A binder for the killer suppression protein HigA from Enterobacterales faced a mixed chemical problem. The site combined helices with β-strands, and it placed aliphatic side chains, which favor burial, beside arginines and backbone groups, which need water or polar partners. All structures and binding effects described here were computed from modelled interfaces, not measured.

Target sequence: MHNANENLGEKLASKLRARLSDITVADNILALPVGSPEVCFEEGEECITITLLGDKKMGFVCGNTIQPKNQDNTIDWSQVSRIRLVFIGDVK

Starting nanobody (VHH): EVQLLESGGGLVQPGGSLRLSCAASGFSVSKYFMSWVRQAPGKGPEWVSGISVGDGSTYYADSVKGRFTISRDNSKNTLYLQMNSLRAEDTAVYYCAKIDVELGSGDAFAYRGQGTLVTVSS

Backbone model:
Amino acid sequence: MHNANENLGEKLASKLRARLSDITVADNILALPVGSPEVCFEEGEECITITLLGDKKMGFVCGNTIQPKNQDNTIDWSQVSRIRLVFIGDVK
Amino acid sequence: EVQLLESGGGLVQPGGSLRLSCAASGFSVSKYFMSWVRQAPGKGPEWVSGISVGDGSTYYADSVKGRFTISRDNSKNTLYLQMNSLRAEDTAVYYCAKIDVELGSGDAFAYRGQGTLVTVSS
């Protein structure tokens, strides 16, 4: 009877808290054991997506003052120590 | 220097309304997922609402959905929370926040203001 979307907000808030908690204890965002971390490129900006709930993902960008880089000029996420949340949304 | 200044709190009766403001400086609210977080006395912080970069999609905790509306004015670099149909359980200090995370042991809401107190009481 009830629309599943009416319950999405509570589940979303709970998952957001849980994923942020998981992230704060991690030392390598790509090695996070939950949330299926993936590198993505949004409008030429490299980001990491973390699954929040269903098809909703959090998108983070590197927040280091000097961005650690691989030789191919992509972000070396194993050396990233700070990230900034820039979106929550469906997979892009 | 990053600063966030919340205002608009106060004492209101159940069923009443308040509009909170968050004036930001040192960064652009349009470039972050901006959030409202609240903390009731003796409780941990609770995420309330957020607004995404770009299309400005909005998200709400179930406890406030349908009653609260987040918005932003990029030209004033200001975030808002319209709170309607207030209840006693909405009593808390309200903070606006941007989420920067220091991996390892960082605080996910490390950049927030001093807060503004909302008290819902008859």

Residues were numbered sequentially along each chain, not by an antibody scheme. In the starting model, binder CDR3 residues Ile99, Val101 and Leu103 formed backbone hydrogen bonds with target Leu85, Ile83 and Ser81, respectively. Each design was compared with the parent sequence, meaning the best obtained up to that point.

The design combining E102F, G104W and G106Y was predicted to bind much more weakly. All three aromatic rings found partners: Phe102 met target Arg82, Trp104 met target Asp27 and Gln79 to Ser81, and Tyr106 met target Val25. However, binder Trp47 and Tyr59 lost contacts with a target helix. Replacing flexible glycines may have strained the loop and shifted the binder.

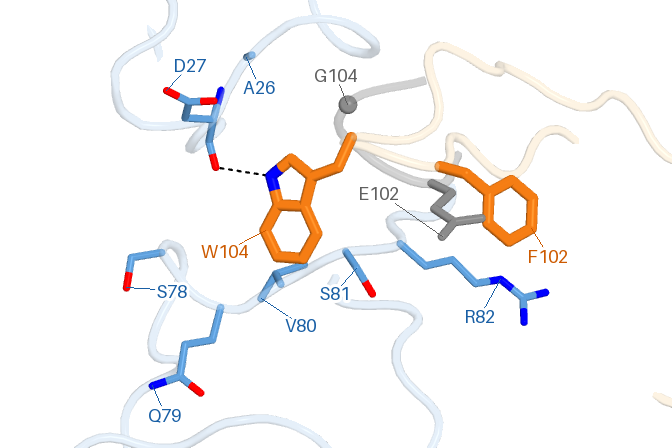
Mutations G104W and E102F, with old side chains in gray, new ones in orange, and target residues including Asp27, Val80 and Arg82 in blue. The close-ups each come from a single predicted structure, whose polar contacts are dashed; the text follows the consensus of the predictions, so the two can differ.

With Y59I, D100W and E102L, the nanobody was predicted to bind more weakly. In CDR2, Ile59 still touched target Leu12 and Ile88 but lacked the hydroxyl for tyrosine's hydrogen bond to the Ile88 backbone. Binder Trp100 and Leu102 lay against target Arg82, but exchanging two acids for hydrophobic groups probably suited this basic patch poorly.

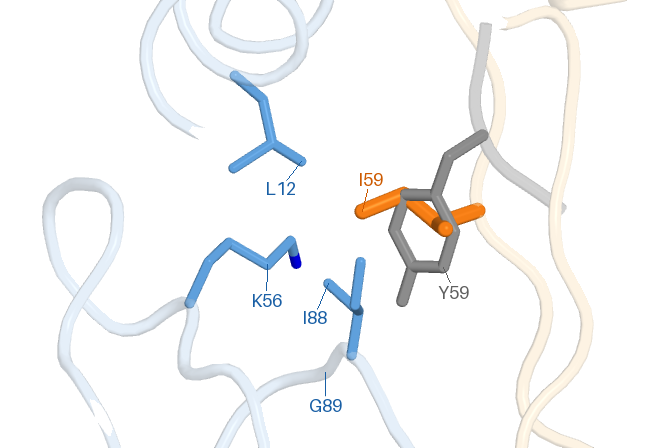
Mutation Y59I with target Leu12, Lys56 and Ile88.

The mutations F33P, D100N and V101I gave a design predicted to bind much more weakly. Its position on the target could not be modelled reliably. In the parent sequence, CDR1 residue Phe33 covered target Leu85 to Ile88 and shared a backbone hydrogen bond with Leu85. Proline has neither an aromatic ring nor an amide hydrogen, making it a plausible, though unproven, cause.

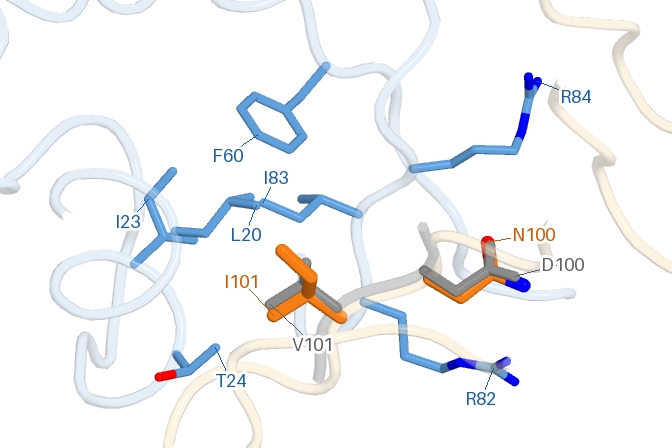
Mutations V101I and D100N with target Thr24, Arg82, Ile83 and Arg84.

The single mutant L103V was predicted to bind more weakly. Valine kept leucine's contacts with target Ile23 and Ser81 and added Asn28 and Ile83, while binder Val101 lost touch with target Thr24. The shorter, β-branched side chain may have filled this recess less well despite having more neighbors.

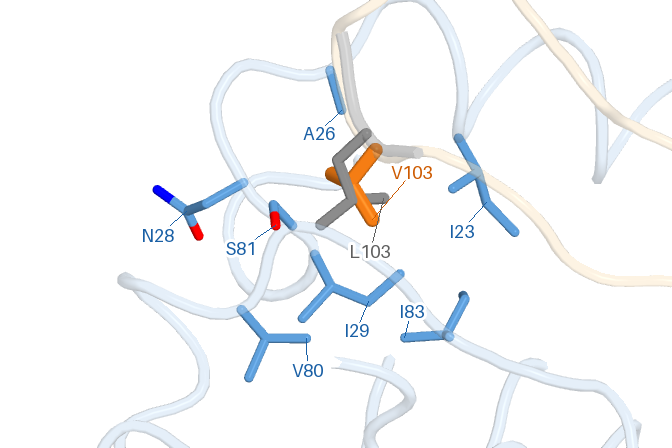
Mutation L103V with target Ile23, Asn28, Ser81 and Ile83.

A design carrying Y32F, F33I and Y111F was predicted to bind much more weakly, and no dependable complex emerged. The mutations removed hydroxyls near target Arg84 and Arg82, together with the ring that had covered the target strand. Their separate effects could not be resolved.

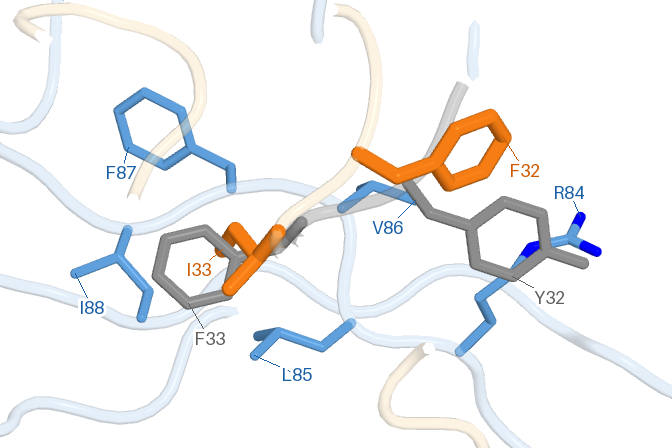
Mutations F33I and Y32F beside target residues Arg84 to Ile88.

With L103D alone, the nanobody was predicted to bind much more weakly. Its placement was too uncertain to assign new contacts. Because leucine had rested against target Ile23, the likely difficulty was the cost of stripping water from a carboxylate in a largely nonpolar recess.

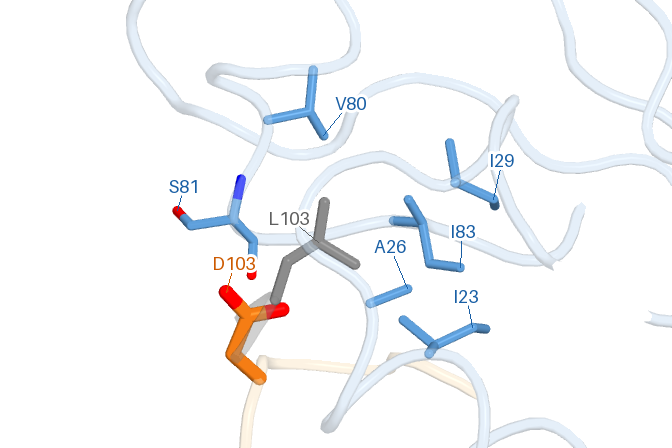
Mutation L103D with target Ile23, Ile29, Val80 and Ile83.

The V101I design was predicted to bind more tightly and became the parent sequence. Isoleucine kept the backbone hydrogen bond to target Ile83 and the contact with target Thr24. Binder Leu103 took over the packing against Ile83, and binder Asp100 gained a salt bridge to target Arg82, suggesting that the extra carbon helped seat the whole loop. This mutation had appeared alongside F33P and D100N, showing how a combination can conceal a useful change.

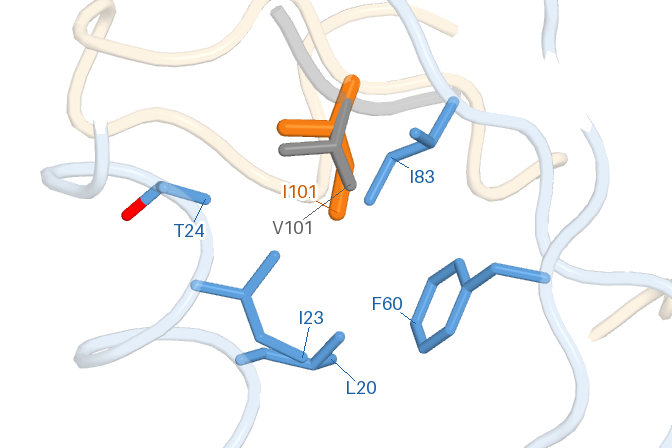
Mutation V101I with target Leu20, Ile23, Thr24 and Ile83.

At the same position, I101Y gave a design predicted to bind much more weakly. Tyrosine retained the backbone bond and added packing against target Ile23 and Ile83, so the contacts did not explain the result. Its ring may have been too bulky, or its hydroxyl too polar, for the space.

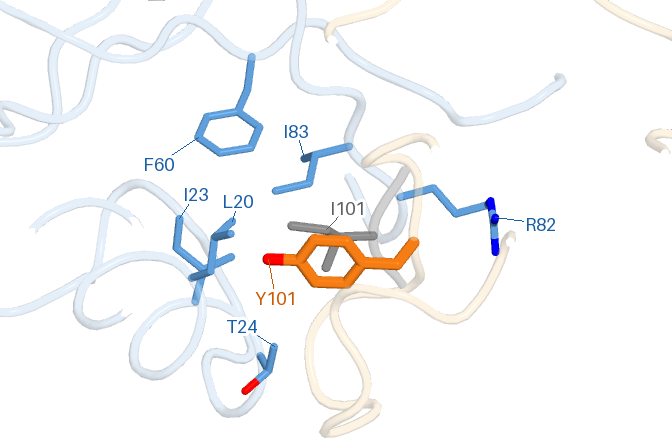
Mutation I101Y with target Ile23, Thr24, Phe60 and Ile83.

The combination of Y59D, E102R and F109R was predicted to bind more weakly. Asp59 formed a salt bridge with target Lys56 but gave up tyrosine's contacts with target Leu12 and Ile88. Arg102 brought positive charge near target Arg82, and Arg109 lost phenylalanine's contact with target Leu20. The new ion pair apparently could not repay these costs.

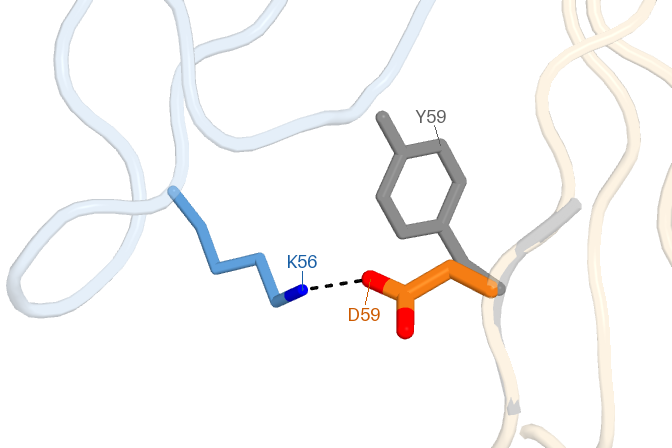
Mutation Y59D near target Lys56, with the old binder superimposed on the new pose.

With K31L, Y59R and D100K, the design was predicted to bind much more weakly. Leu31, like the lysine before it, only grazed the target. Arg59 exchanged tyrosine's packing and hydrogen bond for a position near target Lys56, and Lys100 abolished the salt bridge to target Arg82. Charge repulsion probably contributed, and several CDR3 residues also lost contact with target Leu20.

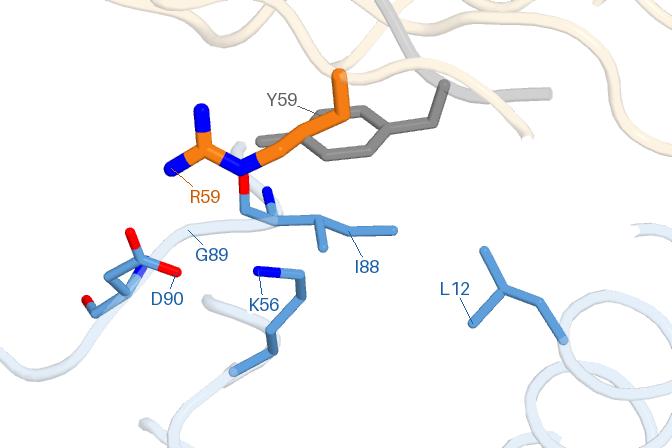
Mutation Y59R with target Leu12, Lys56 and Ile88.

The design containing V29I, S52N and I101V was predicted to bind about as tightly as the parent sequence, which was retained. Binder position 29 made no lasting contact in either form, and Asn52 reproduced serine's interactions with target Phe87 and the Ile88 backbone. Val101 kept its backbone bond to target Ile83. Since this reversion undid an earlier gain, the other mutations may have compensated.

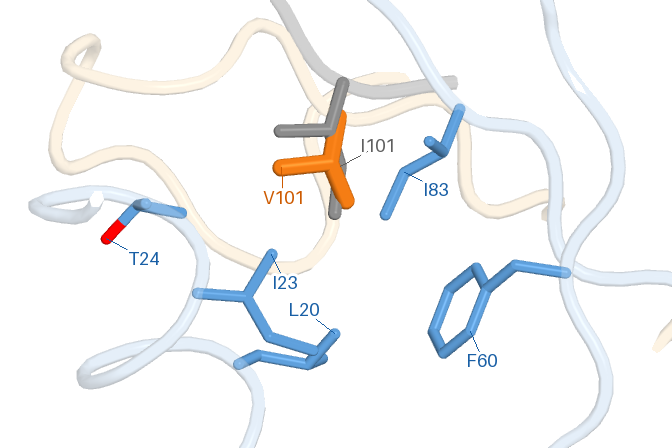
Mutation I101V with target Ile23, Thr24 and Ile83.

Together, Y32V, S52N and L103F produced a design predicted to bind more tightly, and all three were carried forward. Phe103 preserved leucine's contacts and extended to target Ala26, Asp27, Asn28, Ile29 and Val80. Val32 still touched target Arg84, which gained a salt bridge with binder Asp100, while Asn52 again behaved like serine. Better filling of the recess by phenylalanine would fit the valine and aspartate results, although L103F was not tested alone.

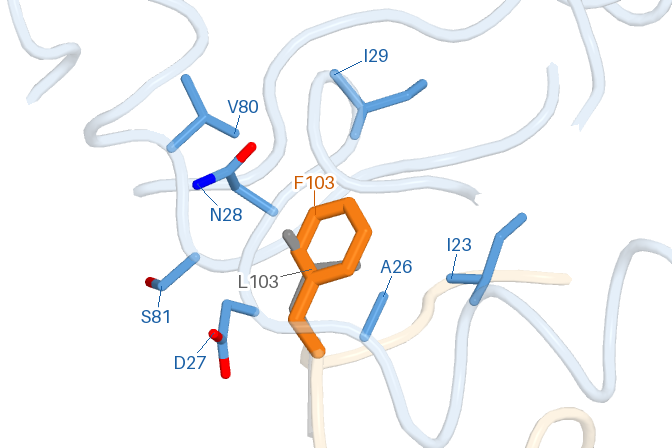
Mutation L103F with target Ile23, Ala26 to Ile29, Val80 and Ser81.

The I99F mutant was predicted to bind with essentially unchanged strength and was not adopted. Phenylalanine touched the same target residues as isoleucine, Leu20 and Leu85, and kept the backbone bond to Leu85. Binder Phe109 lost its contact with target Leu20, so the larger ring may simply have redistributed the packing.

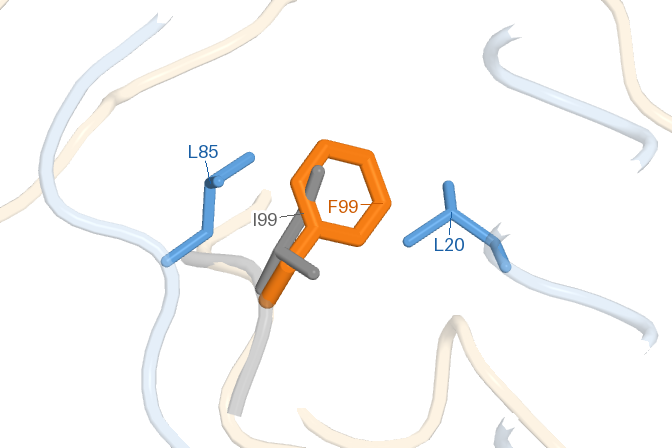
Mutation I99F with target Leu20 and Leu85.

A design with F33V, V53F and E102Y was predicted to bind more weakly. Val33 no longer reached target Ile88, Phe53 lost the backbone hydrogen bond to target Val86, and Tyr102 replaced a salt bridge to target Arg82 with simple packing. Each mutation surrendered an interaction, and any could have contributed.

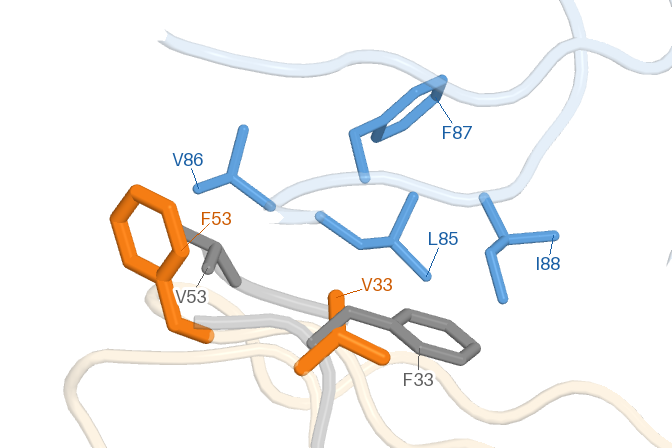
Mutations F33V and V53F beside target residues Leu85 to Ile88.

The combination of V53T, I99F and D100E was predicted to bind more tightly and became the parent sequence. Thr53, similar in shape to valine, stayed against target Val86, and its hydroxyl bonded to that residue's backbone in place of the earlier main-chain bond. The longer Glu100 lay along target Arg82 and Arg84, keeping a salt bridge only to Arg84. Phe99 retained the existing contacts, and binder Ile101 now reached target Leu20. Because I99F alone had been neutral, the gain probably arose from the other mutations or from the combination.

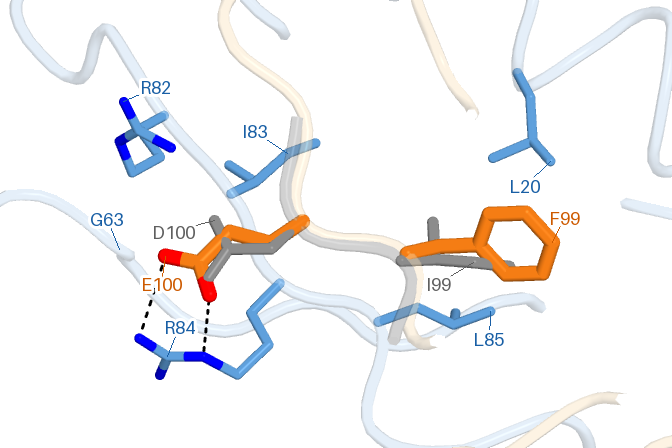
Mutations D100E and I99F with target Leu20, Arg82, Arg84 and Leu85.

With F33Y, E100Y and F103Y, the nanobody was predicted to bind much more weakly. Tyr33 kept phenylalanine's contacts, whereas Tyr100 lost the salt bridge to target Arg84 and hydrogen bonded to target Arg82. Tyr103 bonded to the backbone of target Ile29 but no longer packed against that residue. The new hydrogen bonds may have been too little to offset the lost charge pair and the burial of hydroxyls.

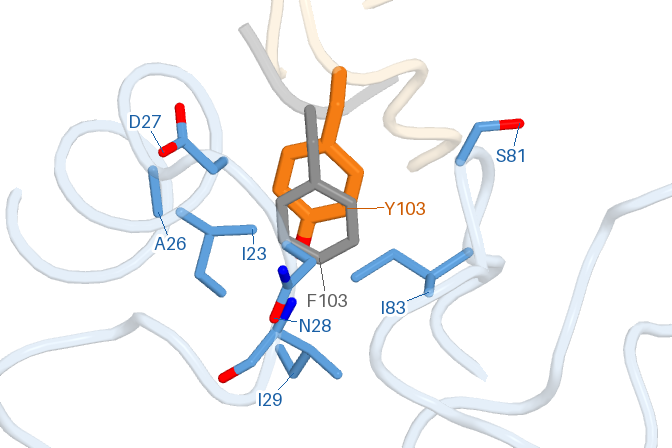
Mutation F103Y with target Ile23, Asn28, Ile29 and Ile83.

The design bearing F33G, Y59R and I101L was predicted to bind much more weakly and yielded no trustworthy binding geometry. Glycine removed the ring covering the target strand, and arginine replaced a tyrosine that had engaged target Leu12 and Ile88. Against those changes, the effect of leucine at binder position 101 could not be judged.

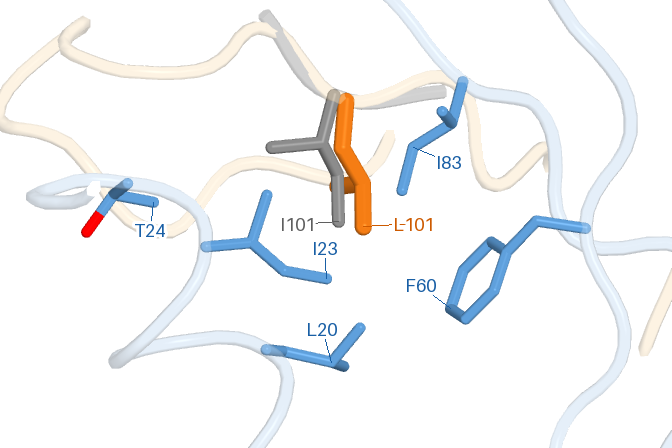
Mutation I101L with target Leu20, Ile23, Thr24 and Ile83.

The best design overall carried Y32V, S52N, V53T, I99F, D100E, V101I and L103F. It was predicted to bind much more tightly than the starting nanobody, and its interface was modelled with confidence.

Final sequence: EVQLLESGGGLVQPGGSLRLSCAASGFSVSKVFMSWVRQAPGKGPEWVSGINTGDGSTYYADSVKGRFTISRDNSKNTLYLQMNSLRAEDTAVYYCAKFEIEFGSGDAFAYRGQGTLVTVSS

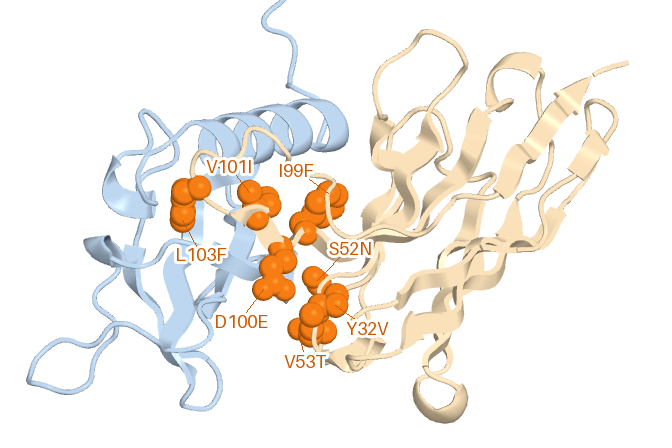
The final complex, with the target in pale blue, the binder in pale orange, and side chains differing from the start as orange spheres.

The predictions favored a binder whose CDR3 backbone paired with target Ser81, Ile83 and Leu85 while its side chains alternated between hydrophobic and acidic. The hydrophobic set comprised isoleucine or phenylalanine at binder position 99, isoleucine at 101 and phenylalanine at 103. Between them, acids at 100 and 102 complemented target Arg84 and Arg82. Farther along the target strand, the favored designs kept binder Phe33 and Tyr59, with small residues at 52 and 53 hydrogen bonding to the target backbone.

The predictions disfavored valine or aspartate at binder position 103 and tyrosine at 101. Less certainly, because the mutations came in groups, they disfavored replacing Phe33, placing aromatic rings at Gly104 and Gly106, and introducing positive charge at 59, 100 or 102. Additional contacts alone were a poor guide to predicted affinity, which appeared to depend on matching each side chain's size and charge to its surroundings.